# Side-chain choices in a minibinder against a bacterial deaminase-domain protein

The target was a bacterial CMP/dCMP-type deaminase domain-containing protein, and the sequence used may represent one domain of it.

Target sequence: MSDIPNWDDYYLEICKVVAARSKDPNTQLGCVIAGPAHEIRTTGYNSFPRGIRDDVPERMARPAKYLWIEHAERNAICNAARCGTPLEGCTLYVEIMPCMDCARAIVQAGIREVIVSQERMAQYSSDYYNEHFGMVEVLFREAGVKVRRHPSP

Starting minibinder, 72 residues: GRREDTEREDHAELHFLERHLGLVLLLLRAMAAKAAGDQAGFDATVGEIERYMDDHRLSPPQREVVNDYLAQ

Co-folded model of the target and the binder:
Amino acid sequence: MSDIPNWDDYYLEICKVVAARSKDPNTQLGCVIAGPAHEIRTTGYNSFPRGIRDDVPERMARPAKYLWIEHAERNAICNAARCGTPLEGCTLYVEIMPCMDCARAIVQAGIREVIVSQERMAQYSSDYYNEHFGMVEVLFREAGVKVRRHPSP
Amino acid sequence: GRREDTEREDHAELHFLERHLGLVLLLLRAMAAKAAGDQAGFDATVGEIERYMDDHRLSPPQREVVNDYLAQ
């Protein structure tokens, strides 16, 4: 009847729950970072940094939004830093491949694996996206960070 | 769909414009000049934006994103 989801399905679903807190009107993304024993170490969603007013409509509108918004991945890493939670050896879940900026932070945090949604990634197949995500994959490969595109059930 | 188009545009802008925050500031200046009816200020800022796009070798799709903002 009901199947217990595998860890990857489980955490990618939790990314969606985490994303629900995002006030971004266009893209809501959540990130989950889990330890080797499958414990959740930290989460983050795309948002303005703490204390920055996110109820000023001019700031949330394009293109001003890009001055203020912080990515789900970097928020998760910074939340761990604020709590003193080590991320060495962890697995990071996020539905869409990190940008180069977040990818560098992921490497420096000691994260060893990144899991993204195959279905969400398939929506980004233009030459522009292929080139950009290709660079991210090179960075991860050289750093020894495994990358998997996990299929939905 | 409309949701998918919005999501792709925002994702592209996150990867593109976040690497070009100087361009974002120029876009905001141009938009403010247009809203204020300052045509000379708008035209001058558009010139700066065009030079920026040339200097940074922005691709045709990236230039289209910028031009869409200027047309608002």

The site on the target combined helices and loops. It included a stretch from Arg62 to His71, a tyrosine-rich stretch from Arg120 to His132, and loop residues such as Asn26, Thr27, Ile96 and Cys99.

All structures and outcomes here were computed, not measured in the laboratory. Each mutant was made from the incumbent, the best design up to that point, and compared with it.

## 1. Mutant E13M

With E13M installed, the binder was predicted to be inferior. In binder helix 1, Glu13 had formed a salt bridge with target Arg62 and had both touched and hydrogen-bonded to target Tyr66. Methionine can supply neither the charge nor a comparable hydrogen bond, but that explanation stayed tentative because the mutant could not be placed reliably on the target. The starting design remained the incumbent.

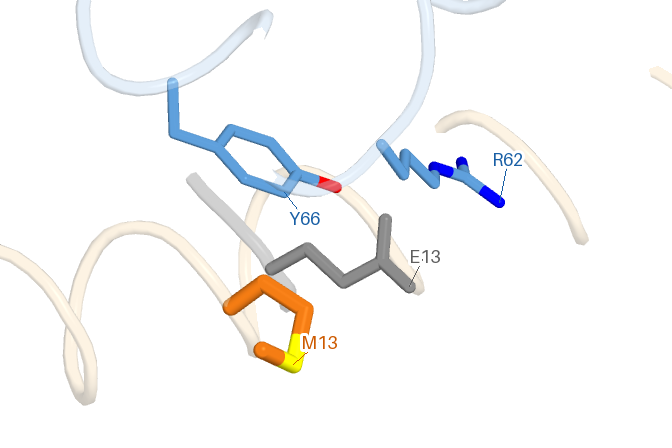
E13M beside target Arg62 and Tyr66, with the old side chain in gray, the new one in orange and target residues in blue. These views use one predicted model apiece and draw its polar contacts as dashes; the description keeps to bonds found in a majority of the models.

## 2. Mutant A12F

Following A12F, the target was expected to be bound better than by the incumbent. Ala12, in binder helix 1, had rested against target Tyr129. Phenylalanine kept the backbone hydrogen bond to that residue and reached target Tyr128, suggesting that a large ring suited this aromatic surface. A12F was carried forward.

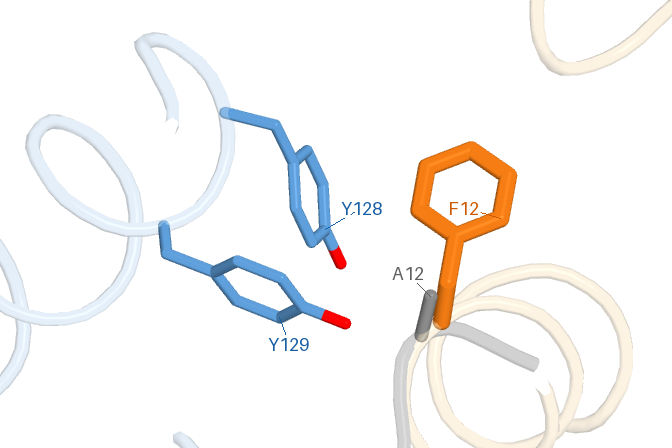
A12F with target Tyr128 and Tyr129.

## 3. Mutant R3S and R8V

R3S and R8V together left predicted affinity about as it was. Binder loop position 3 made no lasting target contact as either residue. In helix 1, valine preserved the arginine's contacts with target Gln123 and Tyr124 and its backbone hydrogen bond to target Tyr129, which it also leaned against. Those contacts apparently did not require arginine. Neither substitution was kept.

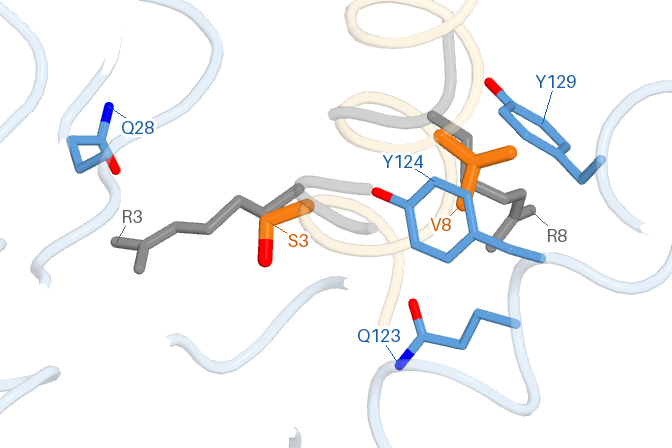
R8V and R3S with target Gln28, Gln123, Tyr124 and Tyr129.

## 4. Mutant D5L

Relative to the incumbent, D5L made the modelled interaction neither stronger nor weaker. Asp5, in a binder loop, had no consistent partner, whereas leucine lay against target Arg62. Losses elsewhere, including the hydrogen bond from binder Asp10 to target Tyr66, may have offset the gain. The incumbent stayed.

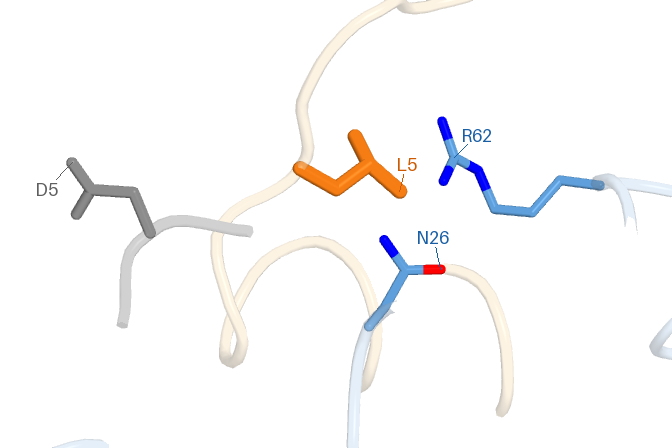
D5L near target Asn26 and Arg62, with the old binder laid onto the new pose.

## 5. Mutant F12V

With F12V in place, the design was computed to be a poorer binder. Binder Phe12 had lain against target Tyr128 and made a backbone hydrogen bond to Tyr129, but valine only grazed those tyrosines. Its short, branched side chain probably lacked the reach, despite being hydrophobic. Phe12 was retained.

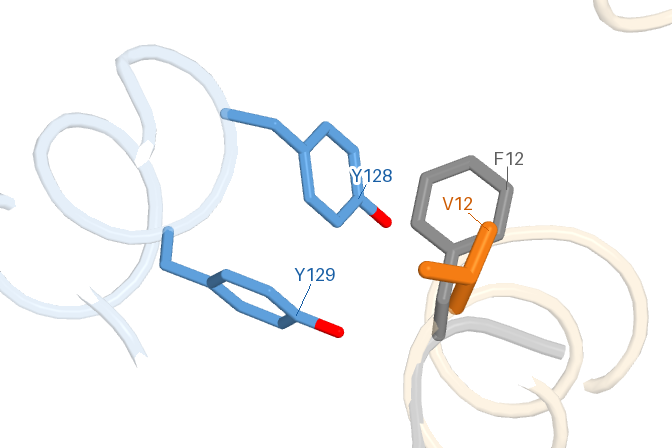
F12V with target Tyr128 and Tyr129.

## 6. Mutant R19H

After R19H, the target was predicted to be bound about as well as by the incumbent. Arg19, in binder helix 1, had formed a salt bridge with target Asp101 while sitting near the positive target Arg104. Histidine only brushed Asp101. Removing an attraction and a repulsion together may have balanced out, and the substitution was not adopted.

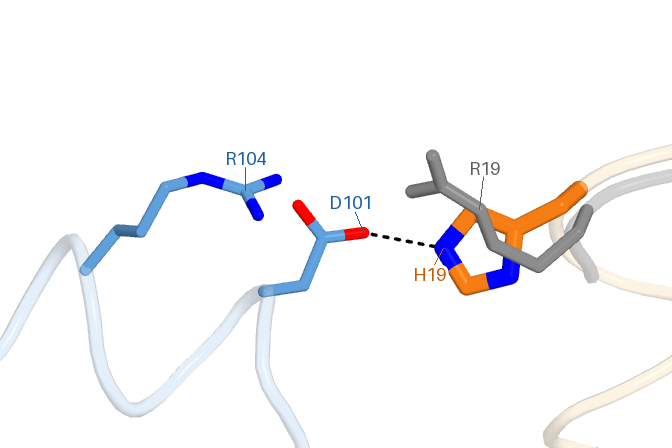
R19H with target Asp101 and Arg104.

## 7. Mutant E13M with Phe12 present

E13M, now made in the Phe12 incumbent, greatly weakened predicted affinity. Binder Glu13 had nestled against target Arg62 and Tyr66, with a salt bridge to the former and a hydrogen bond to the latter. Once more the methionine mutant gave no trustworthy binding geometry, so the need for a carboxylate could only be inferred. Glu13 stayed.

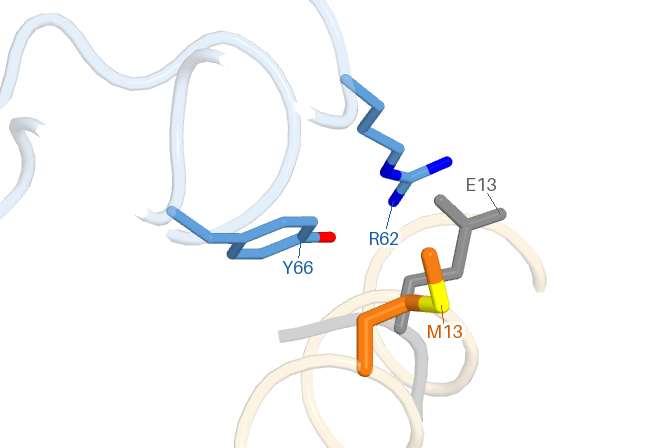
E13M with target Arg62 and Tyr66.

## 8. Mutant L14S

Compared with the incumbent, L14S made the computed interaction stronger. Leu14, in binder helix 1, had touched target Tyr66 and His71, while serine touched only Tyr66. Binder Glu18 now settled against both rings, and binder Glu9 regained a salt bridge with target Arg62. The smaller side chain may have made room for its neighbor one helical turn away. L14S was carried forward.

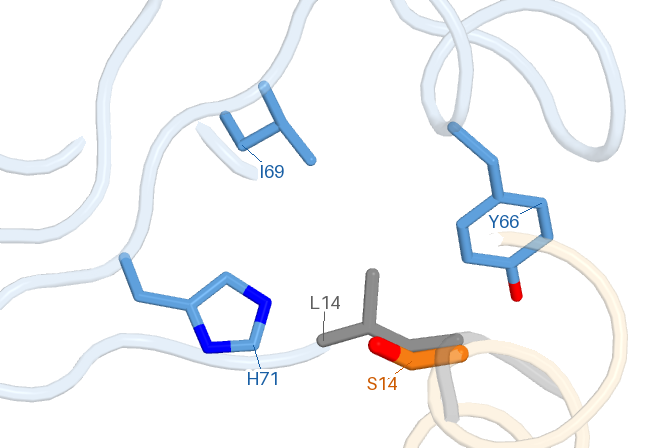
L14S with target Tyr66, Ile69 and His71.

## 9. Mutant E13R

With E13R installed, the binder was predicted to be far inferior. Arginine still contacted target Arg62 and Tyr66, but the glutamate's salt bridge and hydrogen bond were gone, and a positive charge now sat beside Arg62. Together with the methionine results, this suggested that a long side chain was insufficient without the acidic group. The incumbent was unchanged.

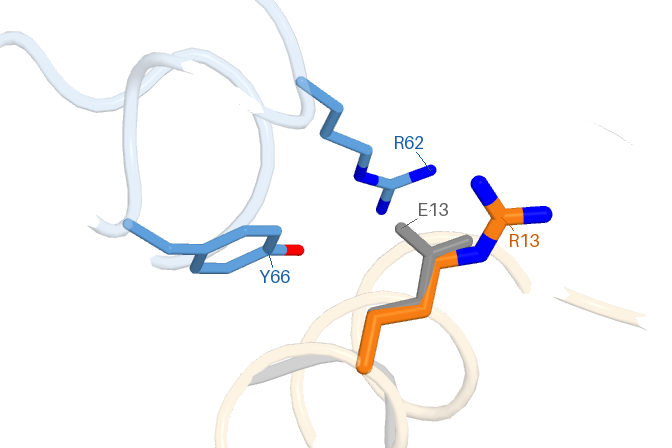
E13R with target Arg62 and Tyr66.

## 10. Mutant R8M and E18D

Following R8M and E18D, the target was expected to be bound far worse than by the incumbent. Binder Met8 kept the arginine's contacts and added target Gln123. Further along helix 1, Asp18 kept the hydrogen bond to target His71 but lost the glutamate's close fit against that ring and Tyr66. The shorter acid was a plausible cause, though the pairing prevented separating the effects. Both substitutions were dropped.

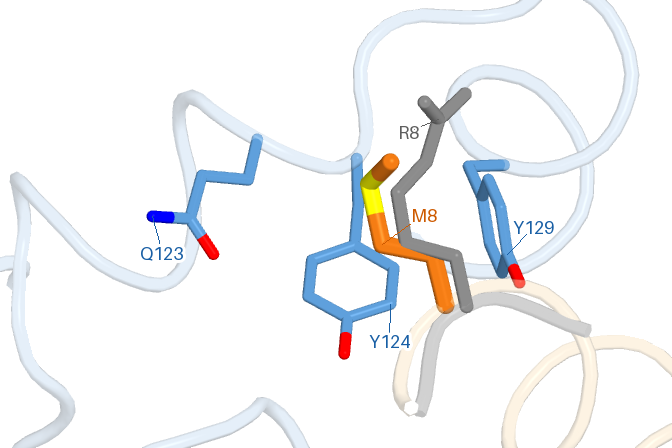
R8M with target Gln123, Tyr124 and Tyr129.

## 11. Mutant H15Y

H15Y left computed affinity essentially unchanged. His15, in binder helix 1, had touched target Cys99. Tyrosine kept that contact, reached target Tyr128, Tyr129, His132 and Phe133, and hydrogen-bonded to the backbone of target Met97. The contacts did not explain why this broader footprint brought no benefit. His15 was retained.

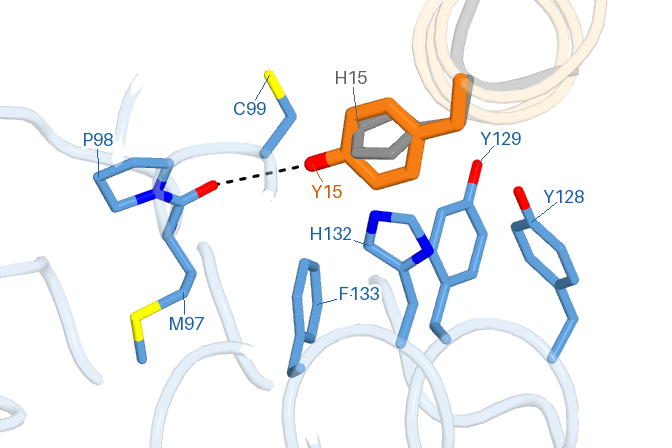
H15Y with target Met97, Pro98, Cys99, Tyr128, Tyr129, His132 and Phe133.

## 12. Mutant Y69M

Relative to the incumbent, Y69M made the predicted interaction weaker. Tyr69, in binder helix 4, had rested on target Arg62 and Pro63, and methionine met the same partners. A flat, rigid ring may have covered them better than a flexible chain. The salt bridge from binder Glu9 to target Arg62 also disappeared. Tyr69 stayed.

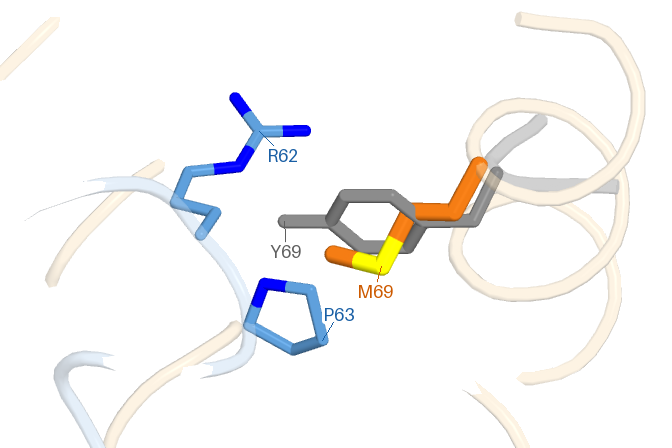
Y69M with target Arg62 and Pro63.

## 13. Mutant F12H

Carrying F12H, the design was modelled as a far poorer binder. Histidine lost the phenylalanine's contact with target Tyr128 and scarcely reached Tyr129. The binder shifted, bringing its Phe16 against target Tyr128, while its Glu7 lost bonds to target Arg120 and Tyr124. A smaller, polar ring appeared unable to hold the helix as phenylalanine had, and Phe12 was kept.

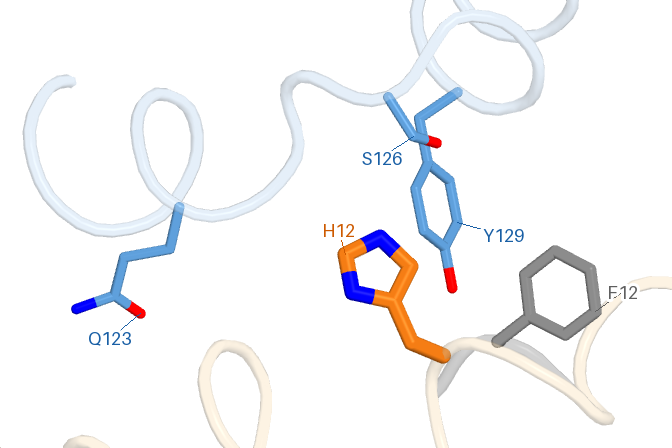
F12H near target Gln123, Ser126 and Tyr129, with the old binder laid onto the new pose.

## 14. Mutant D5L and R8E

After D5L and R8E, the target was predicted to be bound better than by the incumbent. Binder Leu5 met target Arg62, where the aspartate had lacked a stable contact. Binder Glu8 kept the arginine's contact with target Tyr124, lay against Tyr129 and added a hydrogen bond to Ser126, whose hydroxyl is a natural partner for a carboxylate. D5L alone had been neutral in an earlier incumbent, which pointed toward R8E or the combination, but R8E was never tried alone. Both were carried forward.

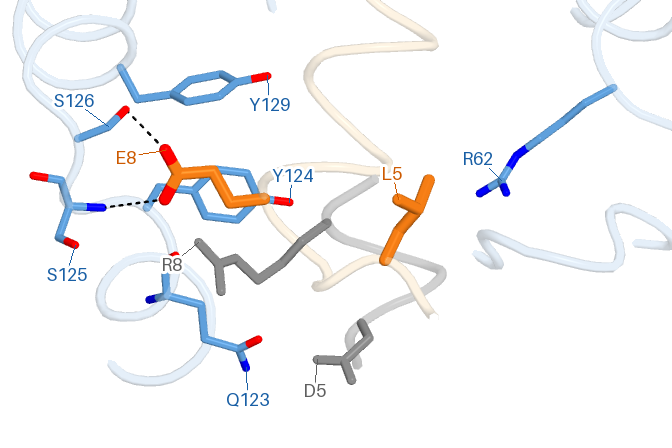
R8E and D5L with target Arg62, Gln123, Tyr124, Ser125, Ser126 and Tyr129.

## 15. Mutant L21P

L21P improved predicted affinity. Leu21, in binder helix 2, had leaned on target Leu67, which proline hardly touched, so the contacts did not account for the gain. Proline restricts the backbone and might have steadied the start of this helix, though that was conjecture. The mutant became the incumbent.

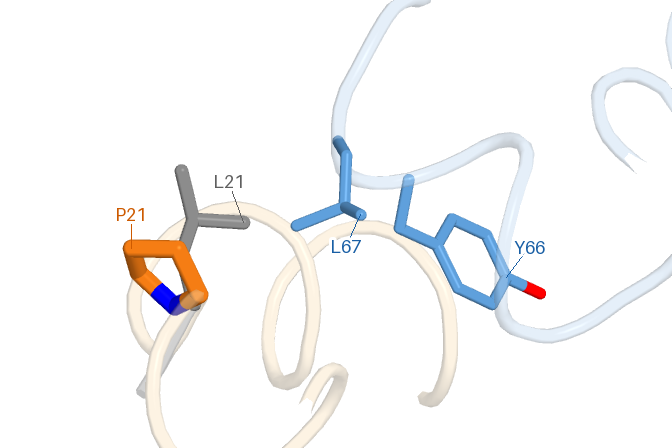
L21P with target Tyr66 and Leu67.

## 16. Mutant D10E and E18D

Against the incumbent, D10E and E18D made the computed interaction far weaker. In binder helix 1, Glu10 kept the aspartate's salt bridge with target Arg62, added one with Lys65 and touched Asn26. However, it lost the hydrogen bond to target Thr27 and approached the negative Asp24. Binder Asp18 still hydrogen-bonded to target His71 but no longer fitted against Tyr66, Ile69 and His71. Both mutants containing E18D had fared badly, which implicated it without isolating it. Neither substitution was kept.

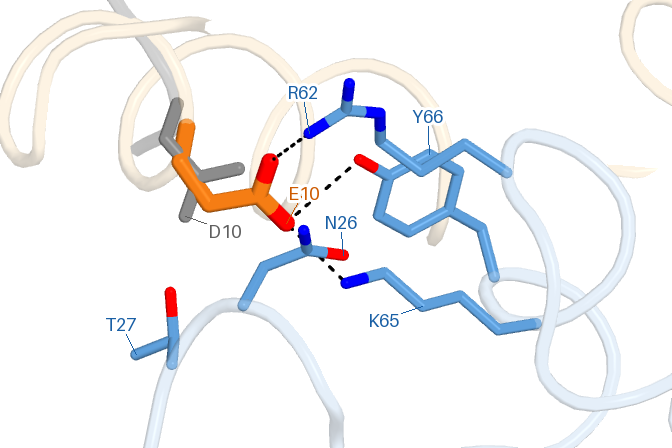
D10E with target Asn26, Thr27, Arg62, Lys65 and Tyr66.

## The best design

The best design overall was mutant 15, which carried D5L, R8E, A12F, L14S and L21P. It was predicted to bind far better than the start, and its interface was modelled with confidence.

Final sequence: GRRELTEEEDHFESHFLERHPGLVLLLLRAMAAKAAGDQAGFDATVGEIERYMDDHRLSPPQREVVNDYLAQ

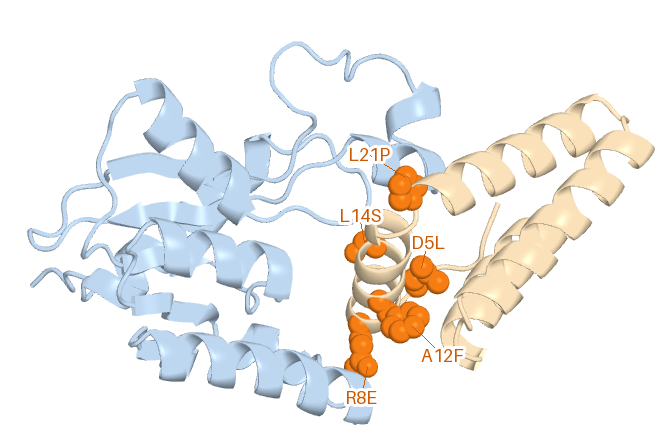
The whole final complex, with the target in pale blue, the binder in pale orange and the side chains that differ from the start as orange spheres.

## What this target wanted from a binder

Binder helix 1 carried most of the interface. The predictions favored a large nonpolar ring at position 12, against target Tyr128 and Tyr129, and glutamate at 13, hydrogen-bonded to target Tyr66. That glutamate also paired with target Arg62 in earlier models, though not in the final one. Small serine was preferred to leucine at 14. On evidence from paired substitutions only, the predictions also favored binder Leu5 with Glu8, and keeping Asp10 and Glu18.

Outside that helix, they favored proline at binder position 21 and tyrosine at 69. Binder Val24, Leu25, Leu28 and Met31 gave hydrophobic cover to target Pro63, Ala64 and Leu67, and binder Glu7 paired with target Arg120, but these positions were never varied.

The predictions argued against methionine or arginine at binder position 13, valine or histidine at 12, methionine at 69 and, less certainly, the shorter acid at 18. They also gave no reason to add bulk for its own sake, since the wider reach of tyrosine at 15 brought no gain.